# Antibody Fv mutations against bacterial single-stranded DNA-binding protein

Target, bacterial single-stranded DNA-binding protein (residues named without a prefix): MQKGSVNKVVLIGHLGGNPESRFTPSGAAVANFTLATNESWKDSNGEIQDKTEWHRCVMFGKSAELAGDLLKKGQLIYTEGKLQTRNWEDNNGVKRYTTEVVCEQFTMLGRKMESNNSPSQPMNQQNAGPSTEEIDDDLPF

Starting Fv (heavy chain HC and light chain LC, each numbered sequentially): VH: QVQLVQSGAEVKKPGSSVKVSCKASGGFSSNIGVSWVRQAPGQGLEWMGGIGRYSKRTNYAQKFQGRVTITADESSAYMELSSLRSEDTAVYYCATEDGYKPTNSLAYWGQGTLVTVSS VL: DIQMTQSPSTLSASVGDRVTITCRASQNIDDELAWYQQKPGKAPNLLIYKASNLHTGVPSRFSGSGSGTEFTLTISSLQPDDLATYYCQQGYNLYTFGQGTKVEVK

The two are predicted to dock like this:
């Protein structure tokens, strides 16, 4: 970023599964998870089309510990970070590439619906969660 | 880019202990794991152990378990090796994992601290 | 402990040669292997992480390959600046270094 370019990713989406948590050999925490983002549109025939993009996310250190402790499959989060691409060889010796989002922070999003007069802060929520959730819009910077 | 500066060379007698410090420019972040690696004269690299900055979790190589203690504060990491023997004569490096890359590798290294154990 | 064995222990090569160094793990370590370069009197420098990924600022003549138990560091055209000792390191379970490979000029 300080070298005259920008590498920044901002996502709002739902976890595809519980984070996979581990520690590095030095003892720093690492968490891996996938994040789904959805879009819909009408095609030229008037039919509704949907597309889900899956993002491979990794967190390191403090954020990783919090993610492992707090996040579950289906949780809606805001996250920001940067892209990193790594290469590897498959069984046939062919060079392959994997791009990950290295998340620097996250914010859990949710709307708590305590009554029929709830605030207009809609929040995407998985069916496995509690019925009372609230959107938390404080974005870390 | 993290810059690591270690404390100066030390001469120690057998049976004593040594504490080597490692300071990160601008301090260590909670996202960085810090490890200690030593190298005896003419020998290869030997990982001793490490500490997670936020978790305070420590891991030690089996060879050093019971003799090494690794600690950290906001700006520095420390390695203390007790019951020194002549075989502990080595250069001791601190090195950090990259807080922005999901790798198990030591991306940044201090300049090293020579510890000489002689009678 | 996971043992890491490098071969050869010492290698003589001329400037311009292709150099290959092998590292074998005592058990499967997936792709959790790093390569380091160390020049005399200096700290090691990270070259390769996750078997095949160049660390920032490392010249493209360096490459890594392998998975499982056998890994290779290749220098496609040896330069004078590449004369050093090279170490592999597994990060699958704690850290363990190989014994090193010294690259010398013929």
């Amino acid at each position: 970023m300080q070298k005259g370019s920008v590498n920044k990713v901002v996502l709002i989406g739902h976890l595809g599964g519980n984070p996979e948590s581990r520690f590095t050999p030095s003892g720093a925490a690492v968490a891996n998870f996938t994040l789904a983002t959805n879009e819909s549109w009408k095609d030229s025939n008037g039919e509704i089309q949907d597309k889900t993009e899956w993002h491979r996310c990794v967190m390191f250190g403090k954020s990783a510990e919090l993610a492992g402790d707090l996040l579950k499959k289906g949780q809606l989060i805001y996250t920001e970070g940067k892209l990193q691409t790594r290469n590897w060889e498959d069984n046939n010796g062919v060079k392959r590439y994997t791009t990950e989002v290295v998340c620097e922070q996250f914010t859990m999003l949710g709307r708590k619906m305590e009554s029929n007069n709830s605030p207009s802060q809609p929040m995407n929520q998985q069916n496995a969660g509690p019925s009372t959730e609230e959107i938390d819009d404080d974005l870390p910077f | 880019q993290v810059q690591l500066v270690q404390s100066g060379a030390e001469v120690k007698k057998p049976g004593s202990s040594v504490k080597v410090s490692c300071k990160a420019s601008g301090g260590f972040s909670s996202n960085i794991g810090v490890s200690w690696v030593r190298q005896a004269p003419g020998q290869g690299l030997e990982w001793m152990g490490g500490i997670g900055r936020y978790s305070k979790r420590t891991n030690y190589a089996q060879k050093f378990q019971g003799r090494v203690t690794i600690t950290a504060d906001e700006s520095s990491a420390y390695m203390e090796l007790s019951s020194l023997r002549s075989e502990d004569t080595a250069v001791y490096y601190c090195a950090t994992e990259d807080g922005y890359k999901p790798t198990n590798s030591l991306a940044y290294w201090g300049q090293g601290t020579l510890v000489t154990v002689s009678s | 402990d996971i043992q890491m064995t490098q071969s050869p222990s010492t290698l003589s090569a001329s400037v311009g040669d292709r150099v290959t160094i092998t590292c074998r793990a005592s058990q499967n370590i997936d792709d959790e292997l790093a390569w380091y370069q160390q020049k005399p009197g200096k700290a090691p420098n990270l070259l390769i992480y996750k078997a095949s990924n160049l660390h920032t600022g490392v010249p493209s003549r360096f490459s890594g390959s392998g998975s499982g138990t056998e890994f290779t560091l290749t220098i496609s055209s040896l330069q004078p600046d590449d004369l050093a000792t090279y170490y592999c390191q597994q990060g699958y379970n704690l850290y363990t270094f190989g014994q090193g490979t010294k690259v010398e000029v013929k």

Nothing here is measured in the lab: all structures are predicted, and each effect is judged from the computed interface.

## Trial 1: HC Ser51, HC Phe104, LC Ala94

This trial puts serine in place of HC Ile51, phenylalanine in place of HC Asn104 and alanine in place of LC Leu94. The isoleucine shares a backbone hydrogen bond with target Ser26, the asparagine rests on Pro25, and the leucine grazes Pro25.

All told, the variant is predicted to bind more strongly, and it becomes the best design so far. HC Phe104 lies against Arg22, Thr24 and Val30, while the other two positions keep their contacts. HC Trp47 now meets Pro25 and LC Glu32 forms a salt bridge with Arg22, although HC Glu97 loses some contact with Ser26. The ring's broader coverage may explain the gain, but its effect is not isolated.

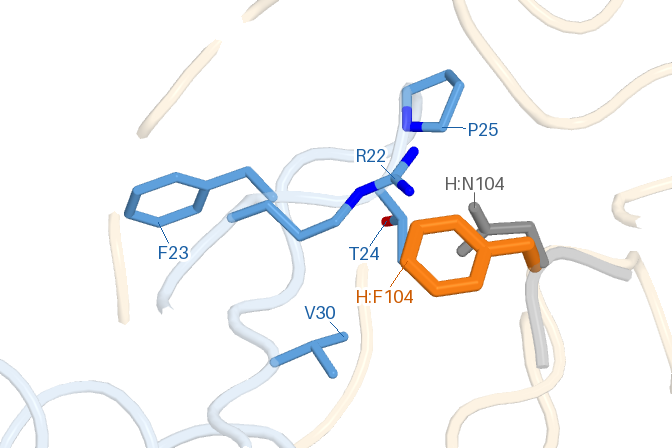
Phenylalanine (orange) in place of HC Asn104 (gray), with target Arg22, Phe23, Thr24, Pro25 and Val30 (blue). The close-ups each come from a single predicted structure, whose polar contacts are dashed; a bond that most other predictions lack is treated as absent in the text.

## Trial 2: HC Pro57, HC Leu104

The mutations are proline in place of HC Arg57, which leans on Phe23, and leucine in place of HC Phe104, which covers Arg22, Thr24 and Val30.

With both present, the binder's hold is expected to loosen greatly, so neither is kept. No reliable pose emerges. Proline may distort its loop, and leucine lacks the ring's flat surface.

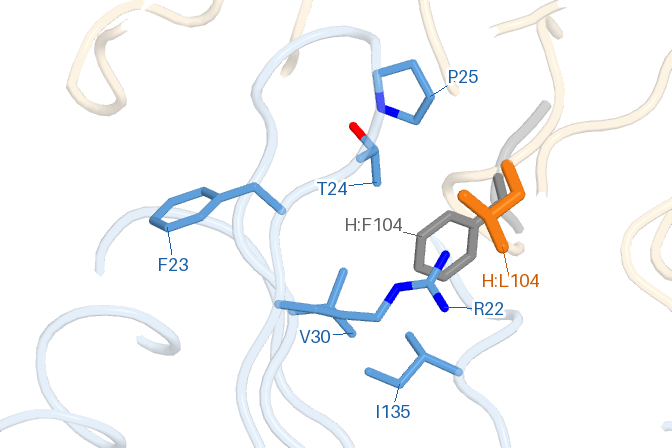
Leucine in place of HC Phe104, with target Arg22, Thr24 and Val30.

## Trial 3: HC Arg35, HC Tyr104

Arginine goes in place of HC Ser35, a hydrogen-bond partner of Ser26, and tyrosine in place of HC Phe104, which contacts Arg22, Thr24 and Val30.

Adding these should make predicted binding far weaker, and they are dropped. The binder cannot be placed with confidence. Arginine may be too bulky beside Ser26, or the added hydroxyl may fit poorly.

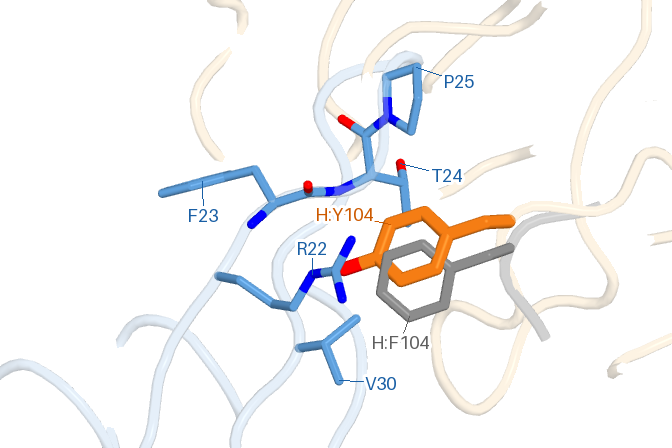
Tyrosine in place of HC Phe104, overlaid on the earlier pose, with target Arg22, Thr24 and Val30.

## Trial 4: HC Asp100, LC Leu91

This variant has aspartate in place of HC Tyr100, which brushes Lys82, Gln84 and Val102, and leucine in place of LC Gly91, which grazes Arg22 and Pro25.

Overall, it is predicted to bind far more weakly and is set aside. HC Asp100 finds no stable partner, and the LC Leu91 backbone bonds to Arg22. HC Ser35, HC Ser51 and HC Gly52 lose their hydrogen bonds to Ser26, though HC Glu97 gains one. Leucine's bulk may unseat this target loop.

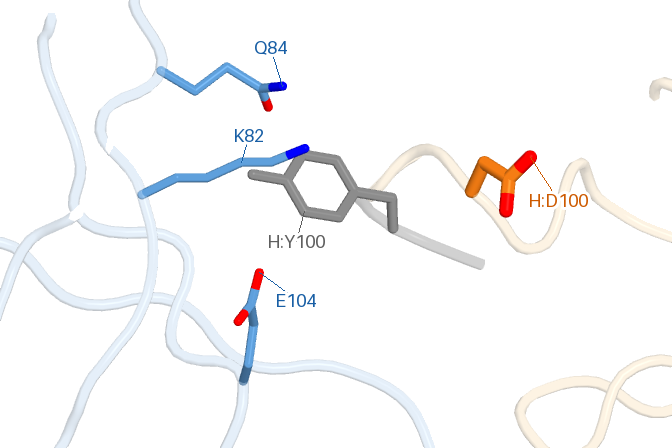
Aspartate in place of HC Tyr100, with target Lys82, Gln84 and Glu104.

## Trial 5: HC Thr52, HC Glu100

Threonine stands in place of HC Gly52, which bonds backbone to backbone with Ser26, and glutamate in place of HC Tyr100, which skims Lys82, Gln84 and Val102.

Provided both are present, the modelled hold loosens, so the best design so far stands. HC Glu100 gains a salt bridge with Lys82, but HC Thr52 trades the Ser26 bond for contact with Gly27 and Ala28, and HC Ser55 loses its bond to Gly27. New charge pairing apparently cannot offset these losses.

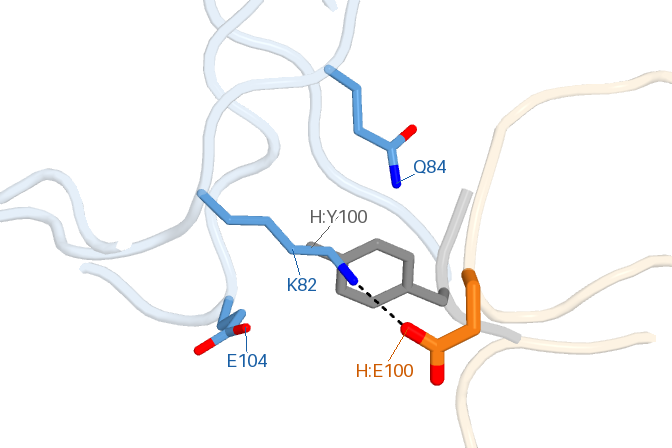
Glutamate in place of HC Tyr100, with target Lys82, Gln84 and Glu104.

## Trial 6: LC Asn52, LC Glu95

The trial puts asparagine in place of LC Ser52, which hydrogen-bonds to Asn87, and glutamate in place of LC Tyr95, which rests on Pro25.

Adding the pair is expected to weaken binding sharply, and it is discarded. The pose is uncertain, but a charged side chain is plausibly a poor substitute for a ring against nonpolar proline.

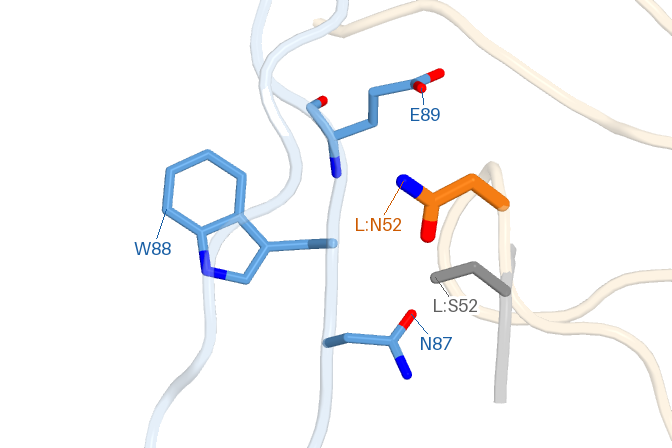
Asparagine in place of LC Ser52, with target Asn87, Trp88 and Glu89.

## Trial 7: HC Leu51, HC Thr54

Leucine goes in place of HC Ser51, a backbone partner of Ser26, and threonine in place of HC Tyr54, which lies against Lys62 and Glu65.

Taken together, the mutations give much weaker predicted binding and are not retained. HC Leu51 keeps the backbone bond, but HC Thr54 scarcely reaches Lys62 and Glu65, and HC Asn31 leaves Phe60. Threonine may be too short for this target helix.

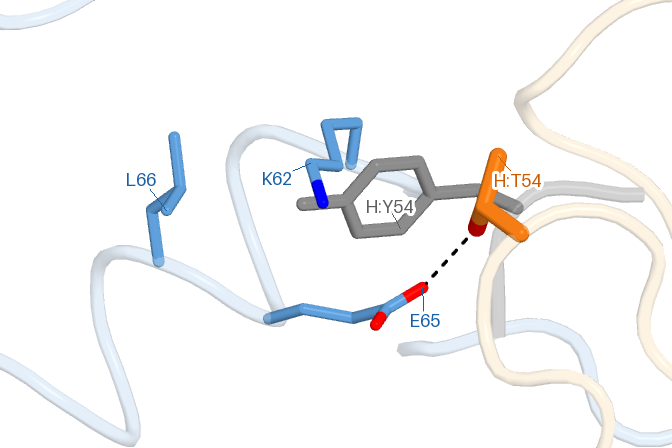
Threonine in place of HC Tyr54, with target Lys62, Glu65 and Leu66.

## Trial 8: HC Gly31, HC Ser57

The mutations are glycine in place of HC Asn31, which sits against Phe60 and Gly61, and serine in place of HC Arg57, which contacts Phe23.

With these present, the computed hold loosens greatly, and neither carries forward. The binder shifts, and the HC Gly31 backbone bonds to Ala29 and Glu65. HC Ser57 meets Phe23 and Gly27, but hydrogen bonds from HC Gly52 to Ser26 and HC Ser55 to Gly27 disappear. The larger original side chains may help orient the binder.

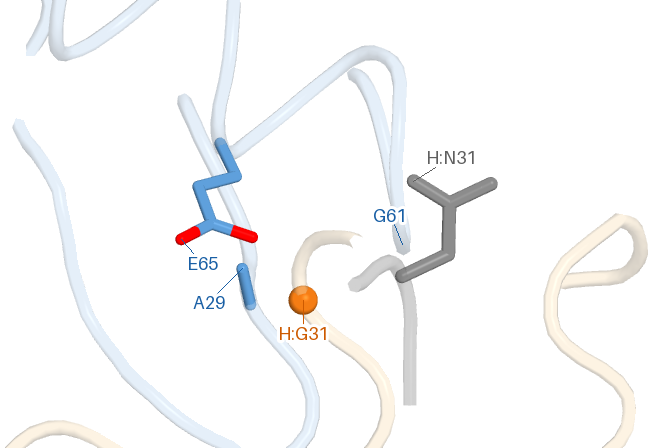
Glycine in place of HC Asn31, with the earlier binder overlaid on the new pose beside target Ala29, Gly61 and Glu65.

## Trial 9: HC Pro31, HC Leu55

This variant has proline in place of HC Asn31, which contacts Phe60 and Gly61, and leucine in place of HC Ser55, which touches Phe23 and hydrogen-bonds to Gly27 and Glu65.

Adding both should make modelled binding far weaker, so they are dropped. No dependable pose is found. Leucine has no hydroxyl to offer Gly27, and proline may strain its loop.

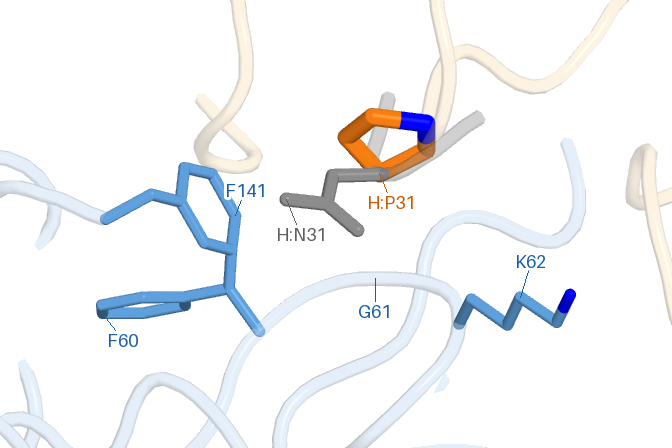
Proline in place of HC Asn31, with target Phe60, Gly61 and Lys62.

## Trial 10: HC Thr33, HC Gln99

Threonine stands in place of HC Gly33, which grazes Ser26 and Ala28, and glutamine in place of HC Gly99, which brushes Phe60.

All told, the variant is predicted to bind more weakly and is not kept. HC Thr33 presses against Ser26 and Ala28, while HC Gln99 still only brushes Phe60. HC Asn31 loses its packing with Phe60 and HC Tyr54 with Glu65, suggesting that added bulk displaces neighbors.

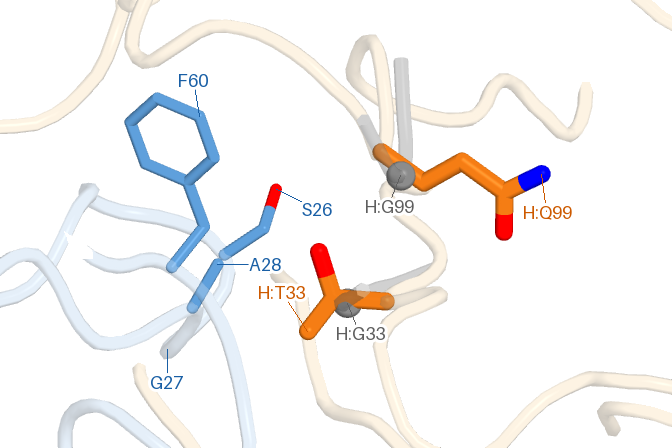
Threonine in place of HC Gly33 and glutamine in place of HC Gly99, with target Ser26, Gly27, Ala28 and Phe60.

## Trial 11: HC Leu30, LC His53, LC Glu91

The trial puts leucine in place of HC Ser30, histidine in place of LC Asn53 and glutamate in place of LC Gly91. The serine skims Gly61 and Lys62, and the glycine skims Arg22 and Pro25. The asparagine rests on Arg86 and bonds to the Asn87 backbone.

With all three present, the hold is expected to loosen greatly, and they are set aside. The pose is too uncertain for contacts to explain why.

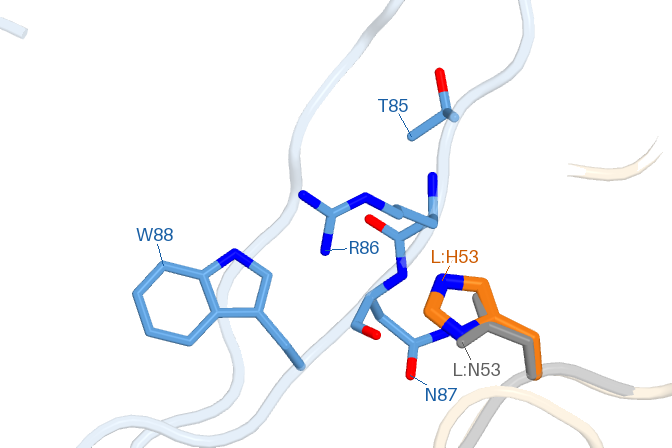
Histidine in place of LC Asn53, overlaid on the earlier pose, with target Arg86 and Asn87.

## Trial 12: HC Val32, LC Gly92

Valine goes in place of HC Ile32, which lightly touches Ala28, and glycine in place of LC Tyr92, whose backbone bonds to Arg22.

Adding these should make predicted binding tighter, and the variant becomes the best design so far. HC Val32 still grazes Ala28, while LC Gly92 loses the Arg22 bond and only brushes Pro25. HC Phe104 gains contact with Phe23, and the HC Tyr100 backbone bonds to Gln84. The benefit seems indirect, with smaller side chains perhaps letting neighboring loops settle.

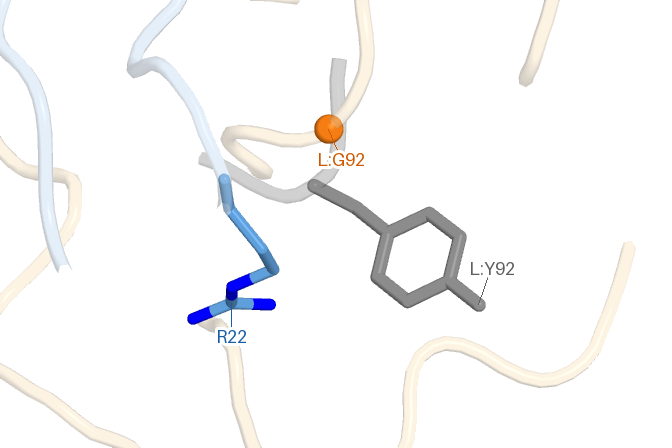
Glycine in place of LC Tyr92, with target Arg22.

## Trial 13: HC His54, HC Tyr102

The mutations are histidine in place of HC Tyr54, which lies against Lys62 and Glu65, and tyrosine in place of HC Pro102, which rests on Val58 and Phe60.

Overall, the variant is predicted to bind more strongly and becomes the best design so far. HC His54 stays against Lys62 and hydrogen-bonds to Glu65, so a polar ring may suit this charged helix. HC Tyr102 only grazes Phe60, but HC Thr103 now meets Thr24 and Val30, and HC Lys101 takes over the backbone bond to Gln84. Removing proline may let this loop adjust.

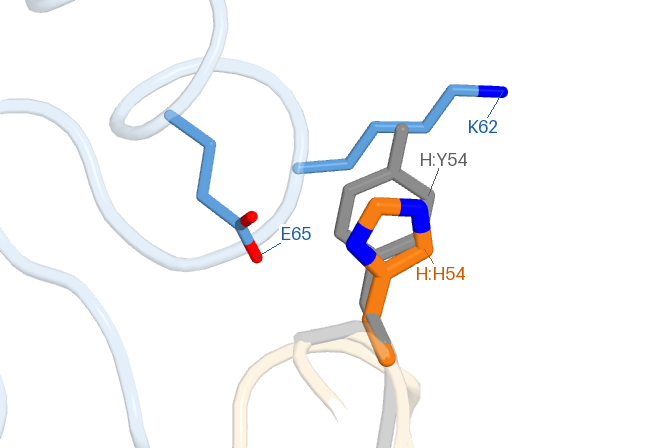
Histidine in place of HC Tyr54, with target Lys62 and Glu65.

## Trial 14: HC Tyr57, HC Glu104

This variant has tyrosine in place of HC Arg57, which leans on Phe23, and glutamate in place of HC Phe104, which covers Arg22 through Pro25 and Val30.

Provided both are present, the modelled hold loosens sharply, so neither is kept. HC Tyr57 contacts Phe23 and Gly27. HC Glu104 forms a salt bridge with Arg22 but otherwise retains only Thr24, and hydrogen bonds from HC Asn59 to Pro25 and HC Glu97 to Ser26 vanish. The charge pair probably cannot replace the ring's packing.

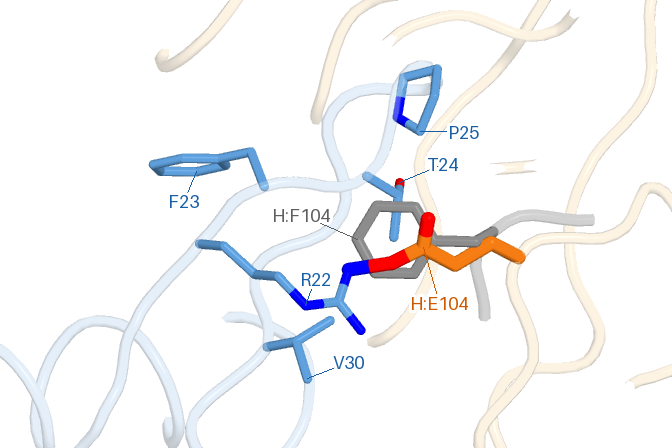
Glutamate in place of HC Phe104, with target Arg22 through Pro25 and Val30.

## Trial 15: HC Leu30, HC Ser31, HC Ala35

The trial puts leucine in place of HC Ser30, serine in place of HC Asn31 and alanine in place of HC Ser35. The original residues respectively graze Gly61, rest on Phe60 and Gly61, and hydrogen-bond to Ser26.

Adding the three is expected to make binding far weaker, and they are discarded. The binder shifts, leaving HC Leu30 and HC Ser31 without stable partners. HC Ala35 touches Pro25 and Ser26 but lacks the bonding hydroxyl. Both losses probably contribute.

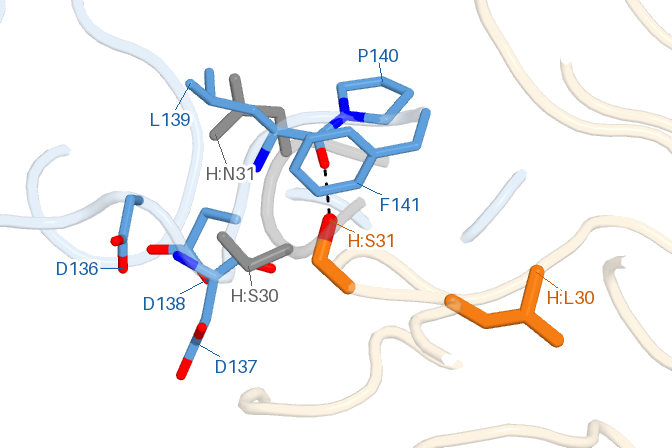
Serine in place of HC Asn31 and leucine in place of HC Ser30, with the earlier binder overlaid on the new pose beside target Asp136 through Phe141.

## The retained mutations

The best design overall comes from trial 13 and is predicted to bind far more strongly than the start, with a confidently modelled interface. It carries HC Val32, HC Ser51, HC His54, HC Tyr102, HC Phe104, LC Gly92 and LC Ala94.

Final sequence: VH: QVQLVQSGAEVKKPGSSVKVSCKASGGFSSNVGVSWVRQAPGQGLEWMGGSGRHSKRTNYAQKFQGRVTITADESSAYMELSSLRSEDTAVYYCATEDGYKYTFSLAYWGQGTLVTVSS VL: DIQMTQSPSTLSASVGDRVTITCRASQNIDDELAWYQQKPGKAPNLLIYKASNLHTGVPSRFSGSGSGTEFTLTISSLQPDDLATYYCQQGGNAYTFGQGTKVEVK

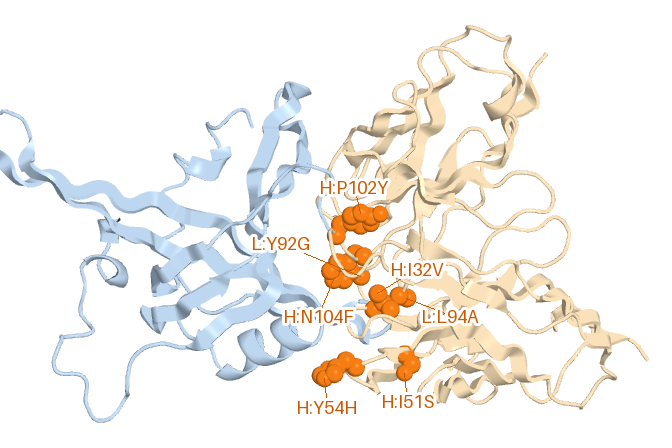
The final complex, with the target pale blue, the binder pale orange and the mutated side chains as orange spheres.

## What this target wants from a binder

No mutation is tested alone, so each preference is an inference. The predictions favor a close fit around target Arg22 through Gly27. Aromatic rings supply the packing, with HC Phe104 spanning Arg22 through Pro25 and Val30, and HC Trp47 and LC Tyr95 against Pro25. Hydrogen bonds come from polar HC Ser35, HC Ser55, HC Asn59 and HC Glu97, and from the backbones of small HC Ser51 and HC Gly52. Acidic LC Glu32 pairs with Arg22.

Around this core, the predictions favor a polar ring at HC 54 for Lys62 and Glu65, asparagine at HC 31 for Phe60 and Gly61, and compact, polar LC Ser52 and LC Asn53 for Asn87.

They disfavor variants that enlarge the glycines at HC 33, HC 52 or LC 91, put proline at HC 31 or HC 57, or replace HC Phe104, even with leucine or tyrosine. Variants that exchange interface rings for acidic side chains also fare worse, even when a salt bridge forms.